# A helical minibinder against a streptococcal MutT/nudix protein

The target, a MutT/nudix family protein from Streptococcus: MDFRTVINNQSFGVRATGLLVRDNQLYLVKSPEGKYYTLGGAVQVGEITEHAVRREIKEEIGIDVQVGPLAFVVENQFELDGNSYHQIEFQYLLTPLAEPAGQLEEGSSVRRCEWVAFSDLVKLDLNTSFLKTALAVWDGQLQHYMNTDKERN

The starting binder, a 94-residue minibinder: GSDDEQDKLIEFLEDMLAELVALMIEFAKNNGKKNKKAFRKLKRKLFQAYELLENMKDDEIDEDSIKEFEKDSEEIREMIEKIQKEVEEKKKKQ

The two are predicted to dock like this:
Amino acid sequence: MDFRTVINNQSFGVRATGLLVRDNQLYLVKSPEGKYYTLGGAVQVGEITEHAVRREIKEEIGIDVQVGPLAFVVENQFELDGNSYHQIEFQYLLTPLAEPAGQLEEGSSVRRCEWVAFSDLVKLDLNTSFLKTALAVWDGQLQHYMNTDKERN
Amino acid sequence: GSDDEQDKLIEFLEDMLAELVALMIEFAKNNGKKNKKAFRKLKRKLFQAYELLENMKDDEIDEDSIKEFEKDSEEIREMIEKIQKEVEEKKKKQ
């Protein structure tokens, strides 16, 4: 059961995000519409976030990872189809212990995954916009970001 | 059309920003532990340049925003160059 609640079209939840990195490249999922997003998913009730990120990566791209530091805690607030969302994300740096799958399967849908250089992130339509600059210059200290642009989502 | 010109300008500014990020990565690799204060200042200016670019994507592009972006970009490049020279001079003494 996801650690989530929904009240009056307002959704609150916790997510664990895996920043899978290698050689200053970030592994991202590309939607058919050309949007990029990070790997991860909802944290389960009773599940610590490190376990959640490891589980989600295994489920999504089939590999084990070395879980590194928690780099970012992100608050996302956005509107979608008349619903309000407030998500707390725990974003871990991850090192691959095997070659990740080049694609992600969800039901009947297949989405491509690809490595993108940190310096090229600013050119992407990336759903986590602060990552476009903050990841490349992360200095080893946990950072907190707030993404509250409700009208741009 | 003018929309095509704005798209090309945005792409050019994105390329400039990508180059700045690459410079920041190399700076952090070579100097980050020893120059924490300078690195924080560089990061703040990088974030300001990114914010300017994102605002230009959503709003009308104006000359003041372009000049401010170029100014922030040049300040980043100059600061990195100055510190690299200081590091090289320090190596010659040792």

The site is mostly helical. One stretch of the target presents Phe118, Ser119, Val122 and Lys123, and another runs from Ser129 through Lys132, Thr133, Ala134, Ala136 and Val137 to a loop carrying Trp138 and Asp139. Binder helix 1 lies across both stretches, while helix 2 follows the second.

All structures and binding effects here are inferred by computation, not observed. Each step tests a mutation in the reference, the best design so far, which is initially the starting binder.

## Step 1: S65E

Predicted binding after S65E is unchanged. Binder Ser65 sits on helix 3, away from the interface, and the longer, charged glutamate does not reach the target either. The serine stays.

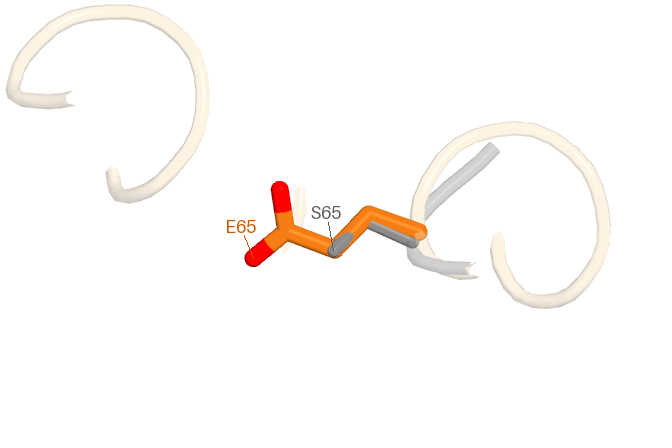
S65E has no target residue near enough to draw; close-ups show the old side chain in gray, the new in orange and target residues in blue. Only one of the repeated predictions is pictured each time, with dashes for its possible hydrogen bonds; the text counts only contacts that most of the models share.

## Step 2: K43P

The call for K43P is that predicted binding is sharply down. Lys43, on binder helix 2, rests against target Val137 and forms a salt bridge with Asp139. With proline, the binder cannot be placed reliably. Proline removes the charge and interrupts helical hydrogen bonding, and either could contribute.

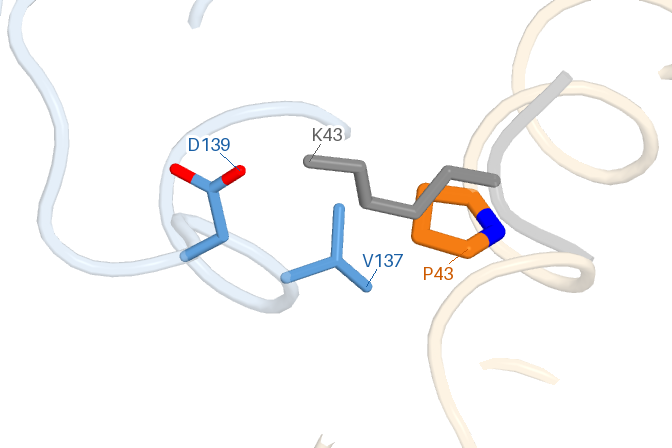
K43P beside target Val137 and Asp139.

## Step 3: D58E

Placed in the reference, D58E leaves predicted binding where it was. Binder Asp58, on helix 2, has no persistent partner on the target, and extending the acid by a methylene does not find it one. The mutation is not kept.

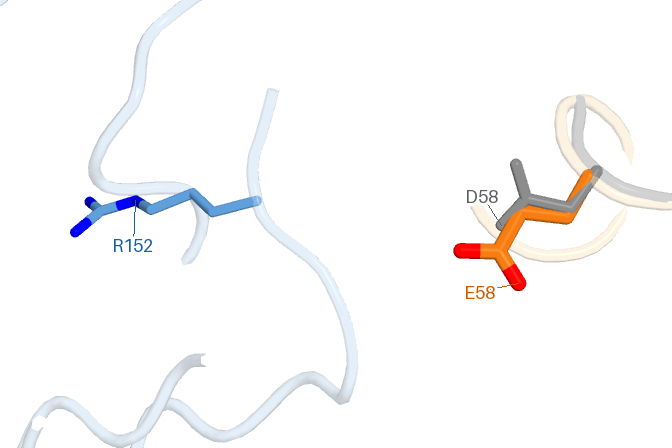
D58E with target Arg152.

## Step 4: A18F

After A18F, modelled binding is greatly reduced. Ala18, on binder helix 1, just grazes target Ser119, Val122 and Lys123, and the phenylalanine variant has no dependable bound arrangement. The helix probably runs too close to the target here to accommodate a ring.

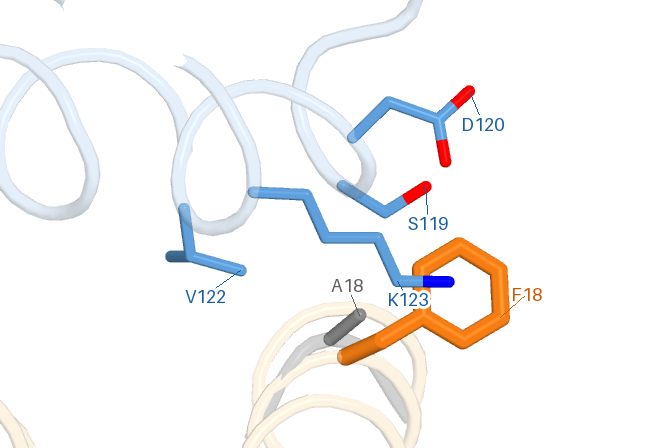
A18F with target Ser119, Asp120, Val122 and Lys123.

## Step 5: F39N

For F39N, the computed verdict is that binding is down. Phe39, on binder helix 2, covers target Val137, a contact the small, polar asparagine gives up. Binder Phe47 also loses Val137, although Lys43 gains a hydrogen bond to that residue's backbone. The new bond apparently cannot repay the lost hydrophobic cover.

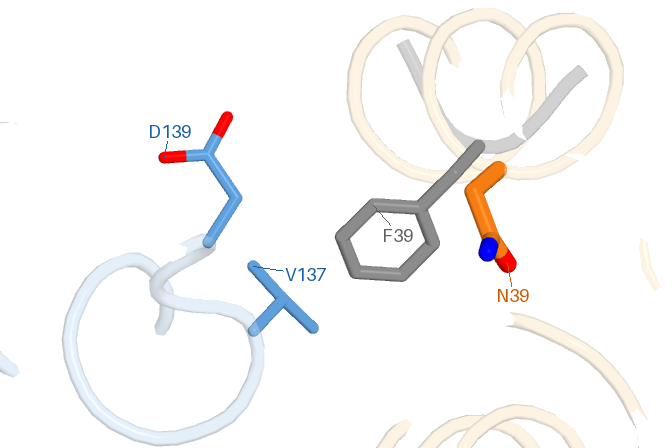
F39N near target Val137 and Asp139.

## Step 6: D58R

D58R does not appreciably shift predicted binding. Arginine engages the target no more than aspartate or glutamate does at this helix 2 position, which suggests that its charge matters little. Asp58 remains.

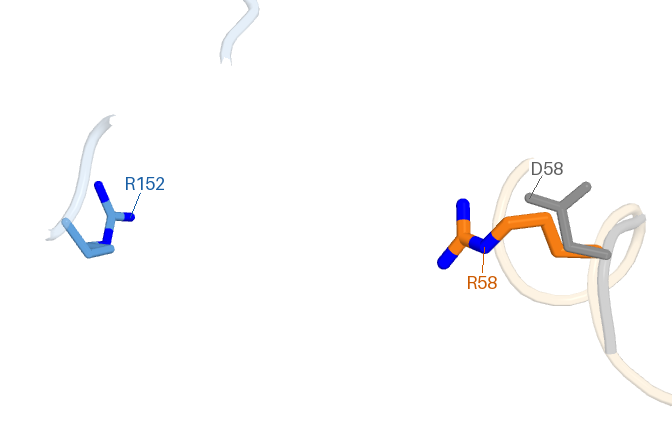
D58R with target Arg152.

## Step 7: K43L

Expected binding after K43L is much weaker. As with proline, no reliable complex emerges. Leucine suits a helix and could in principle lie against target Val137, so helix breaking cannot account for both results. Their common feature is the loss of the long, positive side chain that pairs with target Asp139.

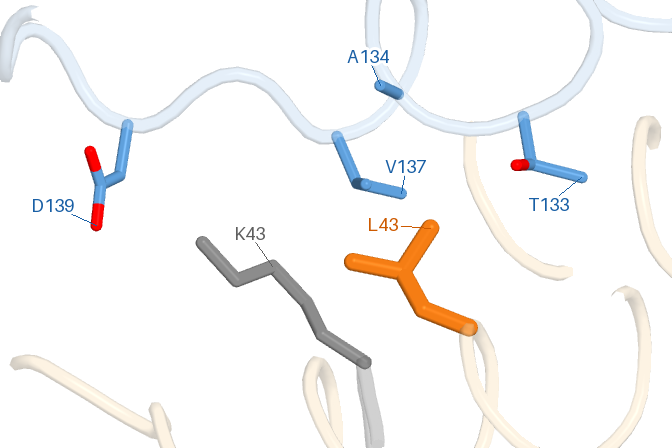
K43L, laid onto the earlier design's pose, with target Thr133, Ala134, Val137 and Asp139.

## Step 8: I25M

With I25M, the prediction for binding is flat. Ile25, on binder helix 1, leans against target Phe118 and Ala136. Methionine keeps both and also reaches Asn24, without evident benefit. Either hydrophobic side chain seems to serve, and isoleucine stays.

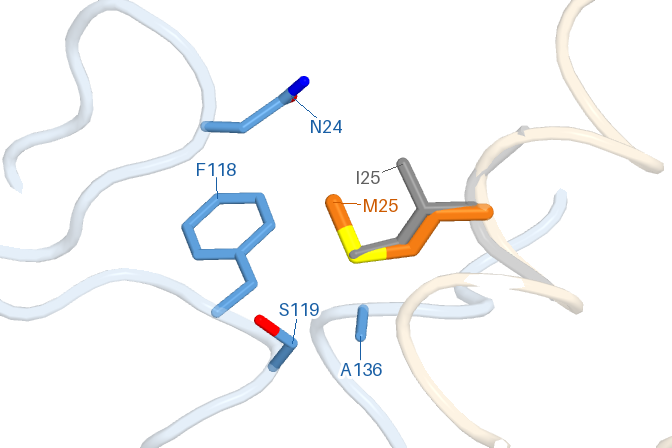
I25M among target Asn24, Phe118, Ser119 and Ala136.

## Step 9: A28K

Introducing A28K shifts predicted binding favorably. Ala28, on binder helix 1, makes no lasting contact, whereas lysine extends far enough to hydrogen-bond to the backbone of target Trp138. A backbone carbonyl just beyond the end of a helix is a natural partner for an ammonium group, which plausibly explains the gain. The A28K design becomes the reference.

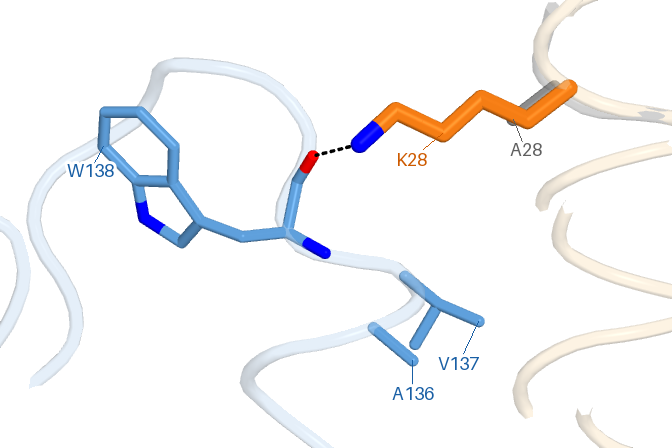
A28K beside target Ala136, Val137 and Trp138.

## Step 10: F47L

Modelled binding after F47L is reduced. The ring of Phe47, on binder helix 2, spans target Thr133, Ala134 and Val137, while leucine retains only Thr133. The salt bridge from binder Lys43 to target Asp139 goes too. The ring's breadth seems to matter, both for covering this patch and perhaps for positioning the lysine a turn away.

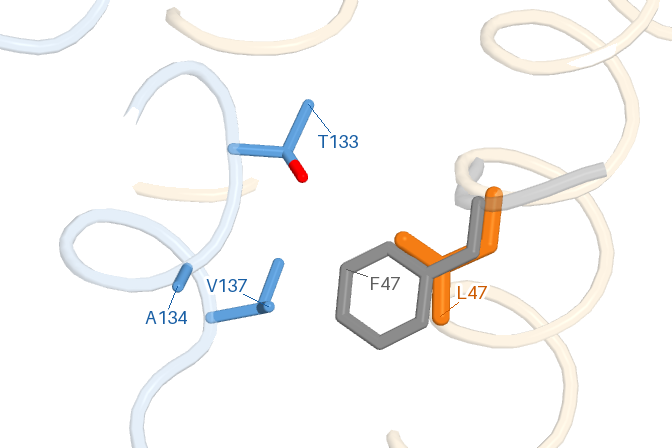
F47L against target Thr133, Ala134 and Val137.

## Step 11: L17M

The call for L17M is that computed binding is up. On binder helix 1, methionine meets target Val122 just as Leu17 does, and binder Tyr50 now touches that valine as well. The flexible, unbranched chain may let its neighbors settle more closely, though the contacts do not establish this. The reference is now A28K+L17M.

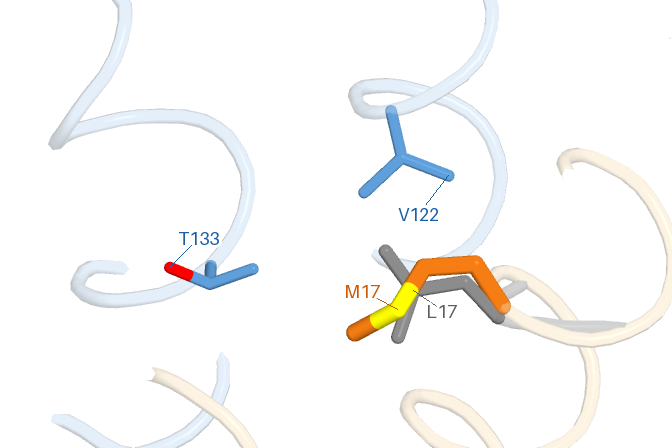
L17M with target Val122 and Thr133.

## Step 12: E14Q

In the new reference, E14Q shifts predicted binding strongly for the worse. Glu14, on binder helix 1, lies against target Lys123, and so does glutamine. Elsewhere, binder Ala18 gains target Ser119 and Val21 gains Phe118 and Ala136, but Ile25 leaves Ala136, and both Phe39 and Lys28 lose their packing against Val137. Removing a negative charge beside Lys123 may weaken the attraction that holds the helix in register.

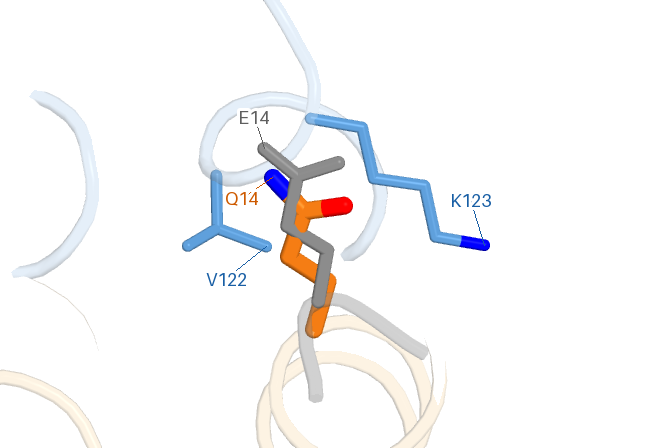
E14Q beside target Val122 and Lys123.

## Step 13: F39Y

After F39Y, expected binding is greatly reduced. Tyrosine only brushes target Ala136 and Val137. Binder Ile25 loses Ala136, Lys28 loses Val137 and Lys43 loses its salt bridge to Asp139, with new contacts forming from binder Val21, Ile25 and Leu46 to target Phe118, Asn24 and Thr133, respectively. Taken with asparagine, this suggests that position 39 needs a wholly nonpolar side chain fitted closely to Val137.

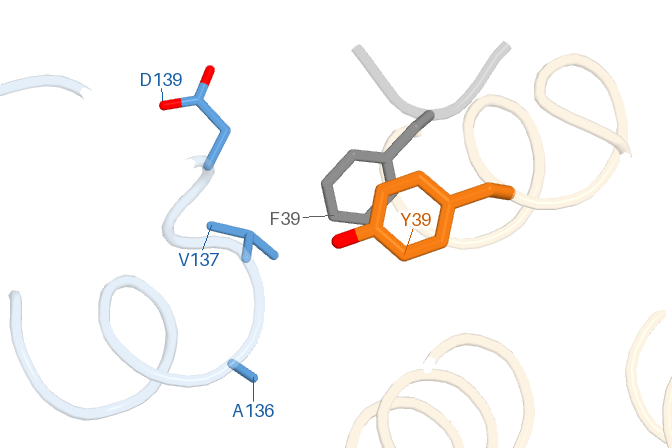
F39Y with target Ala136, Val137 and Asp139.

## Step 14: Y50G

For Y50G, predicted binding comes out flat. Tyr50, on binder helix 2, covers target Val122, Lys132 and Thr133, and glycine keeps only a glancing touch on Thr133. However, binder Leu46 now meets Thr133, and Glu54 lies against Lys132 and forms a salt bridge with it. These neighbors may compensate for the missing ring. Tyr50 is retained.

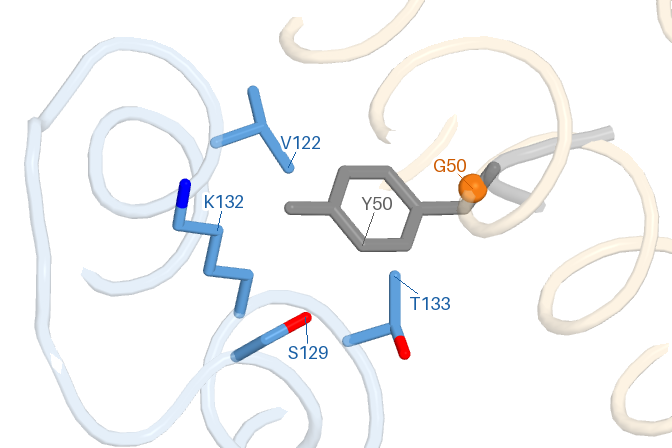
Y50G with target Val122, Ser129, Lys132 and Thr133.

## Step 15: V21I

V21I leaves modelled binding essentially where it was. Val21, on binder helix 1, rests against target Ser119, and isoleucine adds Val122. There seems to be room for the extra carbon but little reward, so valine stays.

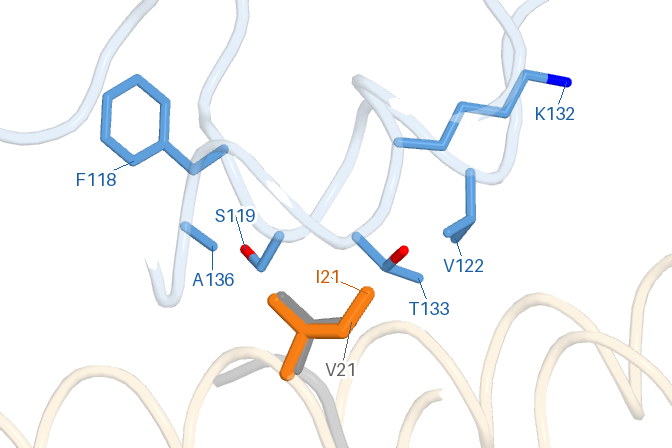
V21I among target Phe118, Ser119, Val122, Lys132, Thr133 and Ala136.

## Step 16: D15W

Computed binding after D15W is far weaker. Asp15, on binder helix 1, forms a salt bridge with target Lys123, while tryptophan finds no stable partner. Binder Glu14 loses Lys123 too, Ile25 loses Ala136 and Lys28 loses Val137, as Val21 moves onto Phe118 and Ala136 and Ile25 onto Asn24. The resemblance to E14Q suggests that the acids steady this helix, although tryptophan's bulk could also contribute.

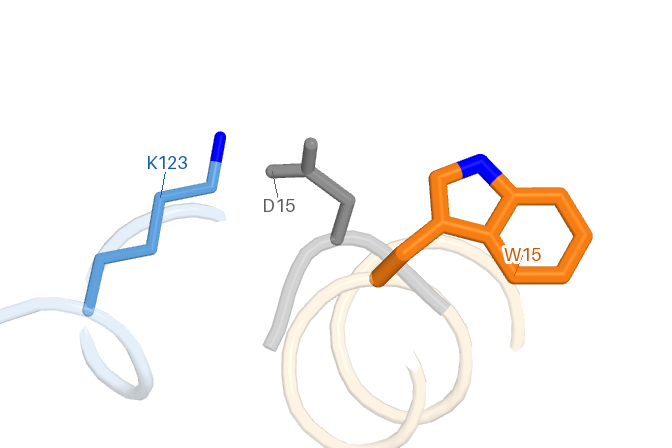
D15W beside target Lys123.

## Step 17: A18S

The prediction for A18S is that binding holds level. Serine turns the light contact of binder Ala18 into hydrogen bonds with target Asp120 and the backbone of Ser119. These may only repay the cost of taking the hydroxyl out of water. Alongside A18F, the result points to small size as the requirement. Alanine stays.

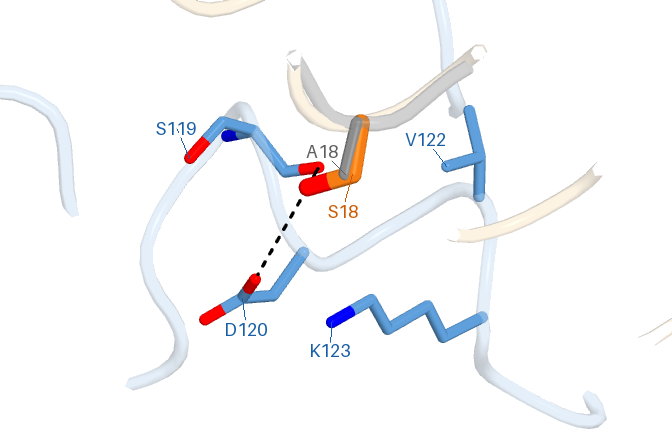
A18S with target Ser119, Asp120, Val122 and Lys123.

## Step 18: F27L

Placed in the reference, F27L shifts predicted binding sharply downward. Neither Phe27 nor leucine engages the target from this spot on binder helix 1. Yet binder Ile25 loses target Ala136, and Lys28 and Phe39 lose Val137, while Val21 gains Phe118 and Ala136 and Ile25 gains Asn24. No direct contact explains this, but the ring may support the binder's own fold.

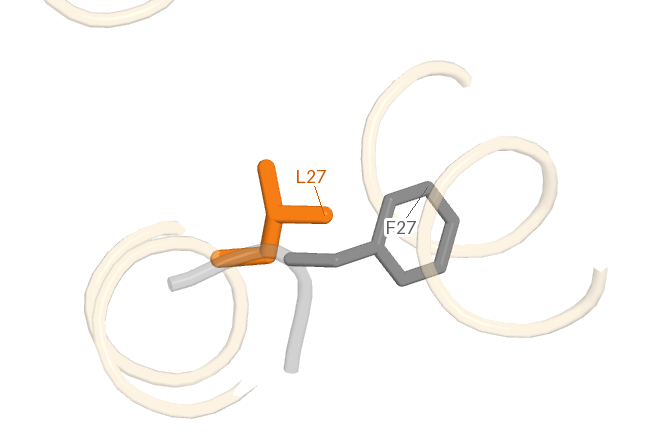
F27L, with no target residue near enough to draw.

## What this target wants from a binder

The best design overall is A28K+L17M, with a confidently modelled interface and predicted binding far better than at the start.

Its sequence: GSDDEQDKLIEFLEDMMAELVALMIEFKKNNGKKNKKAFRKLKRKLFQAYELLENMKDDEIDEDSIKEFEKDSEEIREMIEKIQKEVEEKKKKQ

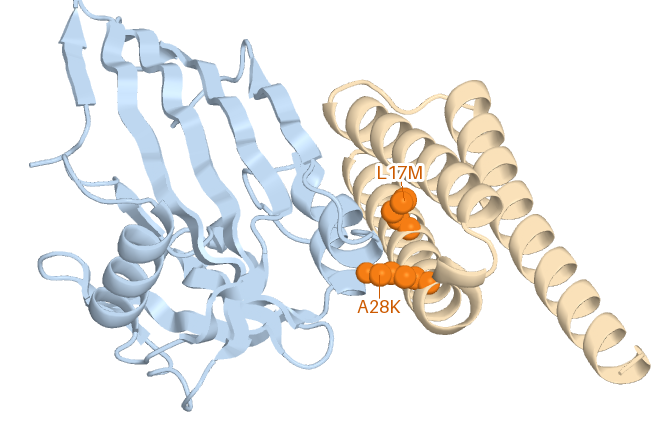
The final complex, with the target pale blue, the binder pale orange and the side chains changed by A28K+L17M as orange spheres.

The predictions favor a hydrophobic center with complementary charges at either end. Target Val137 gathers binder Met24, Lys28, Phe39, Lys43 and Phe47, and phenylalanine is the preferred residue of those tried at both 39 and 47. Beside this cluster, Lys43 pairs with target Asp139 and Lys28 reaches the Trp138 backbone. At the other end, binder Glu14 and Asp15 meet target Lys123, and methionine is favored over leucine at 17, against Val122.

Binder position 18 should stay small, while 21 and 25 accept the similar hydrophobic residues tried. Positions 58 and 65 appear indifferent, and even Tyr50 seems dispensable when its neighbors take over.

The models argue against removing the charges at 14, 15 or 43, adding bulk at 18, putting polar groups at 39, or shrinking the rings at 47 and 27, even though the latter lies outside the interface. Extra contacts alone are a poor guide, since several mutations add them with no predicted gain in binding.